The site on this RNase III domain from Mesoplasma florum poses a problem of mixed chemistry. Phenylalanines and aliphatic side chains lie among lysines, acids and a polar loop, so a binder has to cover greasy surface while accommodating the charges beside it. The binder here was a nanobody, altered one substitution at a time. Nobody measured binding: every structure and effect below was computed.

Target sequence: MHEFFENFGIKINDSKIFSTALTHNSYANETKTKETYQRLEFLGDAVLQMYVSKFLYLNFTNAPEGKLTKTRSDIVRQETLSEIAKMIDLGKIIRLGQGEIKSKGYEKPSILSDVYEAVTAAIYLDQT

Starting nanobody: EVQLVESGGGLVQAGGSLRLSCVASGIDVDDYLLAWYRQPPGNERDWVATIFYEDTGYADSVKGRFTVSRDNAKNTLYLQMNSLEPEDTATYYCWDIQNNIWGQGTLVTVSS

The two are predicted to dock like this:
Amino acid sequence: MHEFFENFGIKINDSKIFSTALTHNSYANETKTKETYQRLEFLGDAVLQMYVSKFLYLNFTNAPEGKLTKTRSDIVRQETLSEIAKMIDLGKIIRLGQGEIKSKGYEKPSILSDVYEAVTAAIYLDQT
Amino acid sequence: EVQLVESGGGLVQAGGSLRLSCVASGIDVDDYLLAWYRQPPGNERDWVATIFYEDTGYADSVKGRFTVSRDNAKNTLYLQMNSLEPEDTATYYCWDIQNNIWGQGTLVTVSS
């Protein structure tokens, strides 16, 4: 976990919140832990919308607002977020239950997208 | 249907130059956020350059050496690569992030 984020230049201050962001329900059910990524995913959707908006605003000053809005919606969706998550090999650090591992949950677009949003929230909370 | 086709890869000596092309169909290259990525052998895809309208961005490892551009009349995205290093060896892809469409890639090999 720490090594993964350090490779992207992220220094973890609160390792518990990142561990929660990486915990799928299947793992929590098997280990009887209560904390899973779902509440962080809820926050992460909003945080990701804000970060993507900021990124587009600052980096593409010649694009009209309507194009920025469209581009944001295309980026912040399951298909795109799961592709980005695969590019950074996020699936290798997700905590999954044995049944979910058997069904290759670490490659499922829905799980990858959800964890990406949850990690976004963890970064936000840990860095503010 | 959106399609992206890369070409222009090949073998080049260190210090040399190469220009990659990405021909698009189904979109206008002047109206979409497009990027170049590269996948070194045995590694994951890394961002190289982005172009959207008049704005461009580059990875630190390629700044000053690579230039992204486009020709709207040919509906083509270009990557001009100068001062090539062996570390630039990779399969280069263009990506339409908005439609989540990748090209098939073009191999660049930089020999010392």

Residues are numbered sequentially along each chain, not by an antibody scheme. In the starting model, which served as the first lead, CDR2 lay against the target's loop from F60 to P64, CDR1 reached the neighbouring helix, and CDR3 ran from target T71 to M87.

## Mutant 1: F52→E

All told, the F52→E mutant was predicted to bind far more weakly than the current lead. In CDR2, F52 had rested against target F60 and A63; with glutamate, the model could not place the nanobody reliably. A charge was probably a poor substitute for a ring on this nonpolar patch.

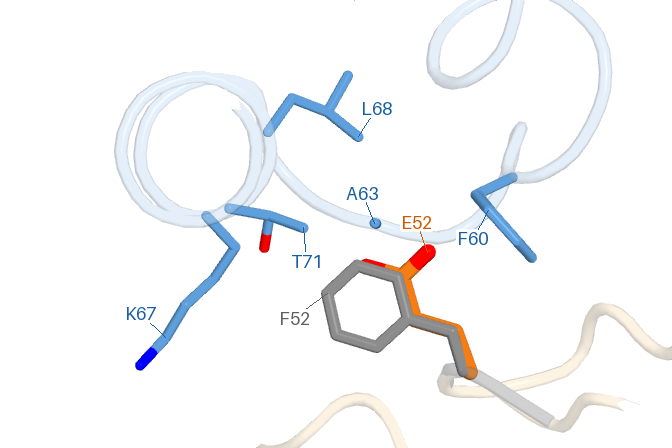
F52→E laid onto the earlier design's pose near target F60 and A63, with the old side chain gray, the new one orange and target residues blue. The close-ups each come from a single predicted structure, whose polar contacts are dashed; the description keeps to bonds found in a majority of the models.

## Mutant 2: Q98→T

For Q98→T, the predicted call was much worse. This CDR3 glutamine had touched target T71 and D74, hydrogen bonding to D74 and, through backbone, to R77. The mutant had no dependable pose, perhaps because short, branched threonine could not reproduce the glutamine's reach.

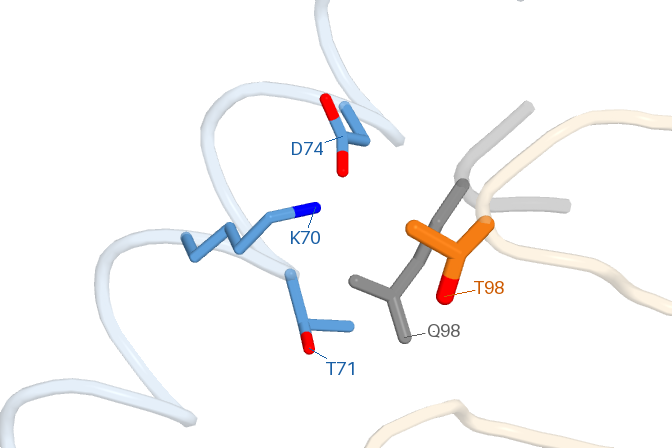
Q98→T beside target K70, T71 and D74.

## Mutant 3: D31→F

So, D31→F versus the current lead: far weaker predicted binding. D31, in CDR1, had formed a salt bridge with target K67, and the modelled arrangement became uncertain without it. A ring can lie along a lysine but cannot balance its charge, which likely mattered here.

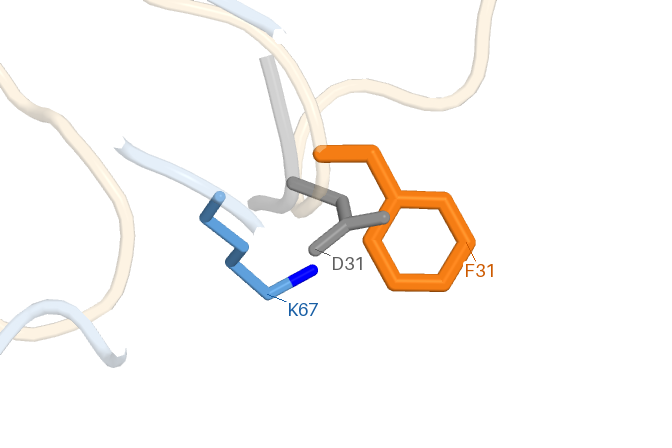
D31→F next to target K67.

## Mutant 4: D55→S

The thing to know about D55→S is that it weakened the predicted interaction. The CDR2 aspartate had lain against target F60 and N62, hydrogen bonding to N62 and to the backbone of T61 and N62. No convincing pose emerged with serine, whose lone hydroxyl probably could not replace a carboxylate along this loop.

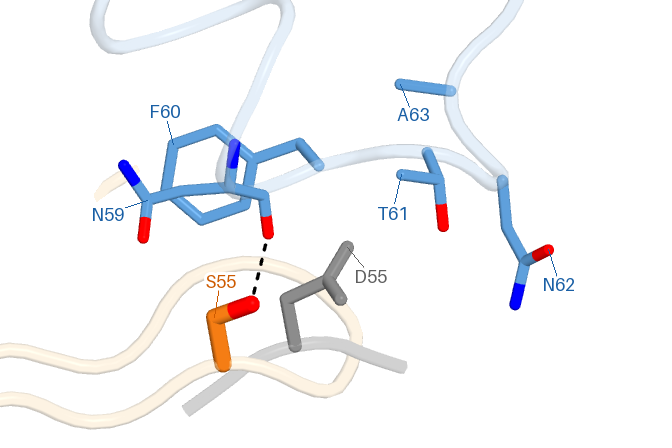
D55→S at the target stretch from N59 to A63.

## Mutant 5: T56→I

Honestly, T56→I looked like a wash in the prediction. Neither side chain at this CDR2 position kept consistent contact with the target, so the added hydrocarbon apparently had nothing to cover. The starting design remained the lead.

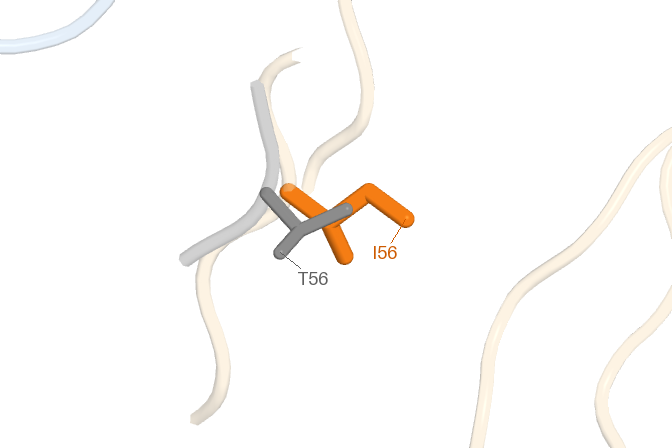
T56→I, with no target residue close enough to draw.

## Mutant 6: N100→V

All told, the N100→V mutant was predicted to bind more strongly. In CDR3, asparagine had touched only target E79, whereas valine also reached T80 and E83. Those residues are polar, but their methylene and methyl groups offer surface that a compact nonpolar side chain could plausibly cover. Although binder Y53 lost touch with target N62, this mutant became the current lead.

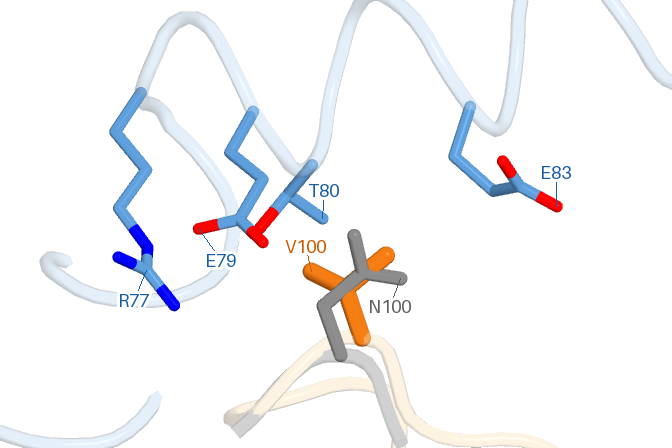
N100→V among target R77, E79, T80 and E83.

## Mutant 7: I97→L

The computed verdict on I97→L was worse. The CDR3 isoleucine had packed against target I75 and T80; leucine kept only I75.

Changes spread further. Binder F52 gained target K67 and Y53 traded K67 for N62, while framework Y37 lost target M87 and W102 lost its hydrogen bond to E83. Moving a branch point apparently shifted how the nanobody sat.

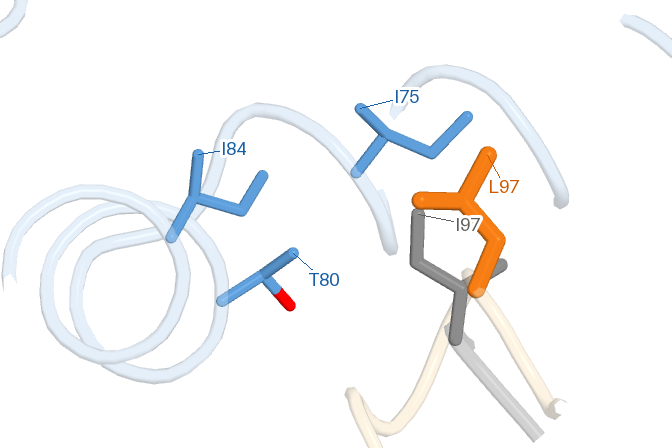
I97→L near target I75, T80 and I84.

## Mutant 8: F52→M

Set against the current lead, F52→M was expected to bind more weakly. Methionine held on to target F60 but exchanged A63 for K67, and binder I97 lost target T80. A flexible nonpolar chain preserved a pose where glutamate had not, yet seemed to fit less well than the flat ring.

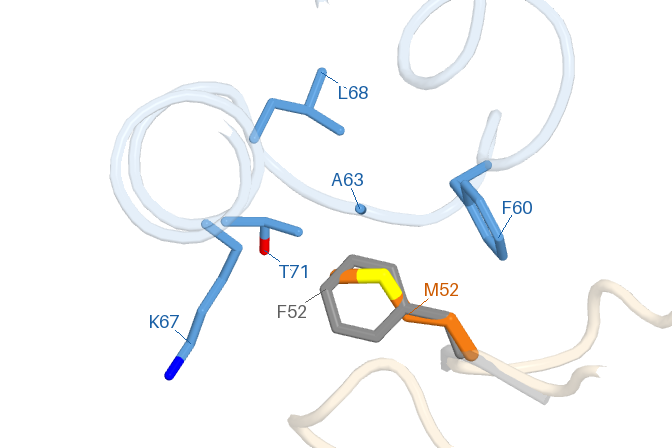
F52→M among target F60, A63, K67, L68 and T71.

## Mutant 9: F52→H

What stood out about F52→H was a sharp weakening of the predicted interaction. Phenylalanine's packing on target F60 and A63 gave way to an uncertain placement. Histidine is aromatic but smaller and polar, so the series suggested that this patch prefers a hydrophobic side chain, with phenylalanine's shape an added advantage.

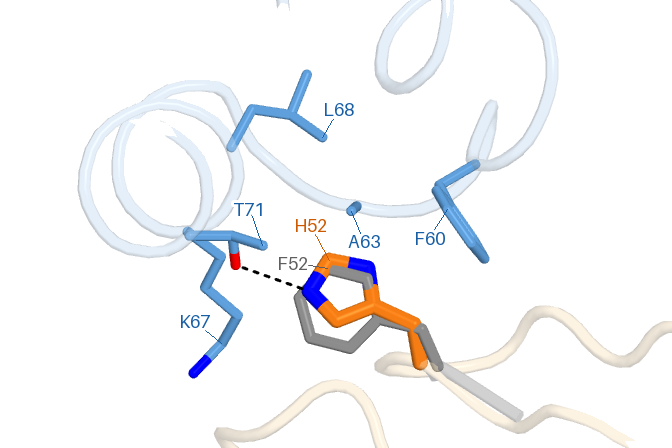
F52→H facing target F60, A63 and their neighbours.

## Mutant 10: Q98→K

Frankly, Q98→K looked like a big step backward in the model. Lysine might seem a natural partner for target D74, which the glutamine had hydrogen bonded, but no trustworthy pose was found. Target K70 and R77 are nearby and may have disfavored another positive charge.

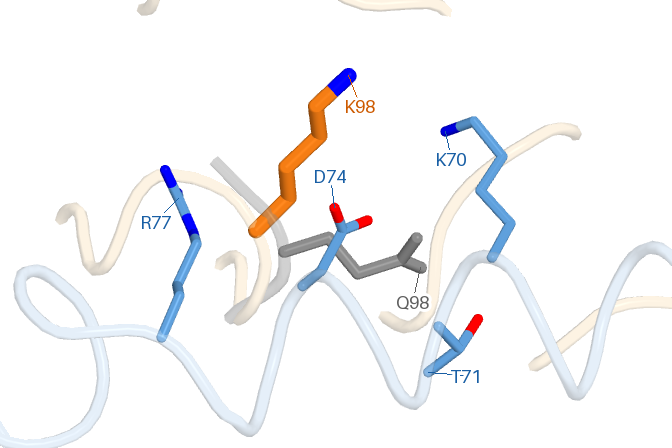
Q98→K near target K70, T71, D74 and R77.

## Mutant 11: Q98→G

On balance, the Q98→G mutant was predicted to bind more weakly. Glycine kept the backbone hydrogen bond to target R77 but gave up T71 and D74, while binder F52 picked up target K67. The setback was smaller than with threonine or lysine, suggesting that an ill-suited side chain here cost more than none at all.

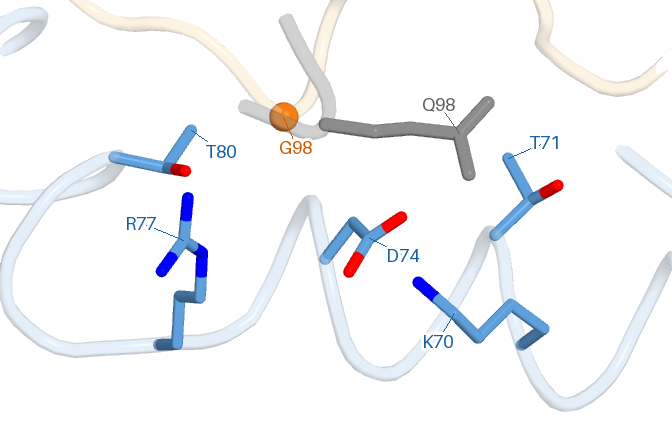
Q98→G with target K70, T71, D74, R77 and T80.

## Mutant 12: I97→D

For I97→D, the predicted call was far worse. Isoleucine had covered target I75 and T80, and with aspartate the model no longer settled on a pose. Burying a carboxylate against I75, close to the target's own D74, would probably be costly.

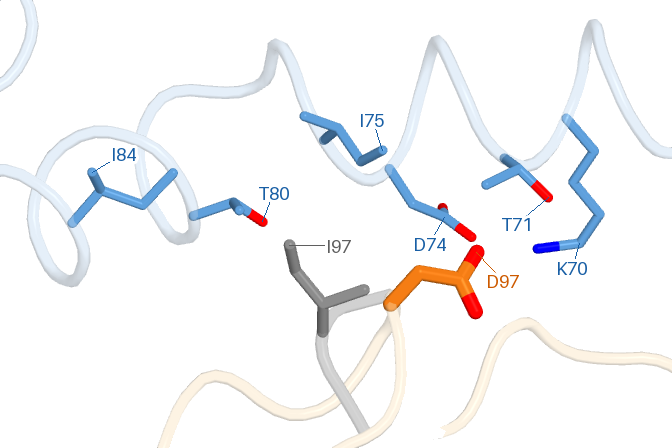
I97→D near target D74, I75, T80 and I84.

## Mutant 13: N99→G

So, N99→G versus the current lead: weaker predicted binding. This CDR3 asparagine had only grazed target R77 and E79, and glycine just brushed R77. Elsewhere, binder Y37, I97 and V100 lost target M87, T80 and E79, respectively. Glycine may have loosened the loop that positioned its neighbours.

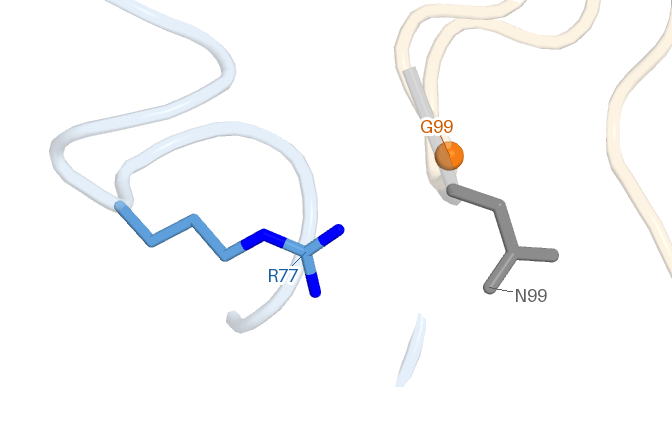
N99→G beside target R77.

## Mutant 14: N99→Q

The main point about N99→Q is that it weakened the computed interaction. Glutamine skimmed target R77 and E79 just as asparagine had, so the contacts did not explain the loss. Together with the glycine result, it hinted that asparagine suited the loop's own shape.

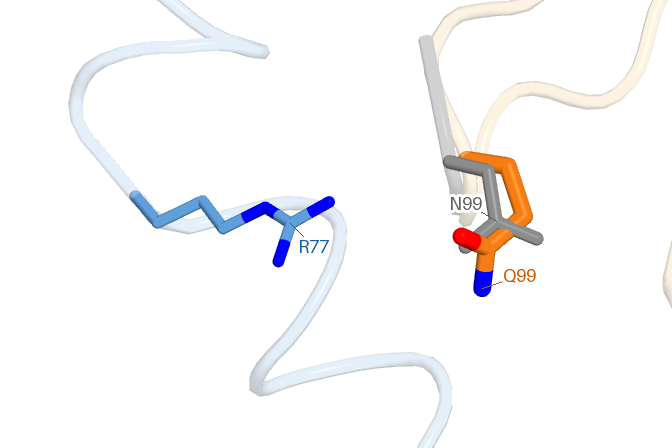
N99→Q beside target R77.

## Mutant 15: G57→L

Honestly, G57→L looked like an improvement in the prediction. The CDR2 glycine had made no lasting contact, whereas leucine packed against target F55, N59 and F60, and binder Y53 regained target N62. Leucine likely covered aromatic surface that had been left unused. This mutant, which also carried V100, became the current lead.

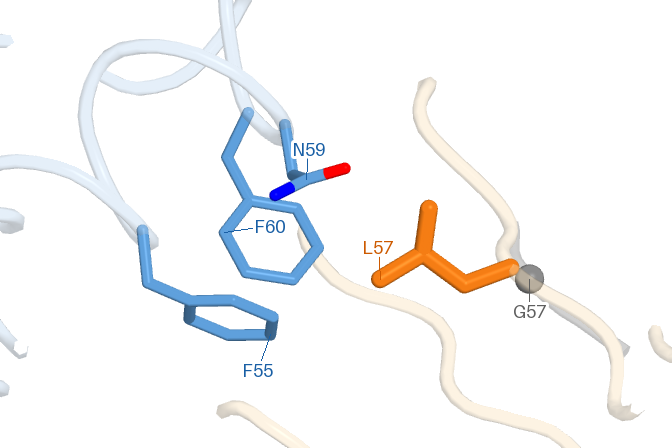
G57→L against target F55, N59 and F60.

## Mutant 16: D55→T

All told, the D55→T mutant was predicted to bind more weakly. Threonine touched target N59 and F60 and hydrogen bonded to the N59 backbone, but aspartate's bonds to T61 and N62 were gone. Binder T50 also lost target F60, and F52 lost A63. As with serine, a hydroxyl seemed unable to hold the loop as the carboxylate had.

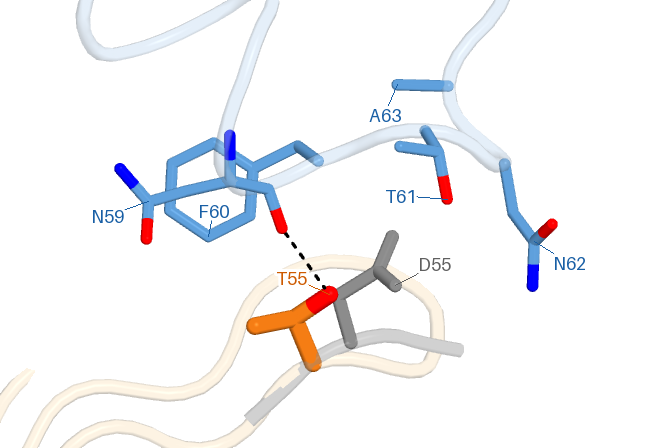
D55→T along the target stretch from N59 to A63.

## The resulting design

The best design overall carried G57→L/N100→V. It was predicted to bind far better than the starting nanobody, although confidence in its modelled interface was only moderate.

Final nanobody: EVQLVESGGGLVQAGGSLRLSCVASGIDVDDYLLAWYRQPPGNERDWVATIFYEDTLYADSVKGRFTVSRDNAKNTLYLQMNSLEPEDTATYYCWDIQNVIWGQGTLVTVSS

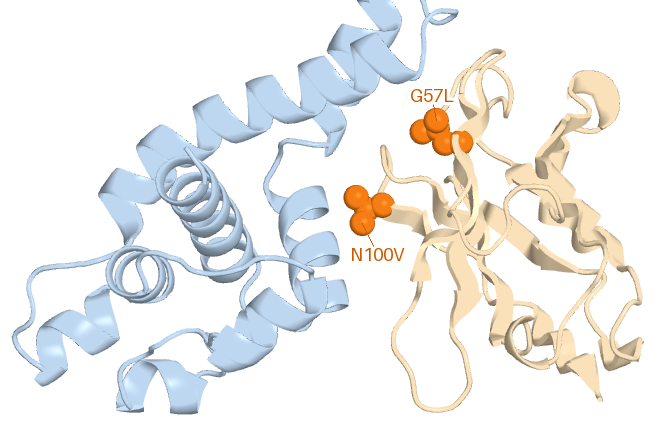
The whole final complex, with the target pale blue, the binder pale orange and the side chains changed from the start as orange spheres.

## What this target wants

Around target F60, the predictions favored hydrophobic cover: phenylalanine at binder position 52, and leucine at 57 reaching toward target F55. Against the helical surface from target I75 to E83, they favored the beta-branched isoleucine at binder 97 and valine at 100. Binder L33, Y53, W95 and W102 also sat in the interface but were never varied.

The polar partners were exacting. The models preferred aspartate at binder 31 for target K67, aspartate at 55 for the T61 and N62 loop, and glutamine at 98 for target D74. Asparagine was favored at binder 99 despite its slight contact.

The predictions argued against charged or polar side chains at binder 52, an acid at 97, hydroxyls in place of D55, and lysine or threonine at 98. Even close analogues fared worse at 97 and 99. Added hydrophobic bulk was favored where it reached more target surface, but not where it touched nothing or replaced a salt bridge.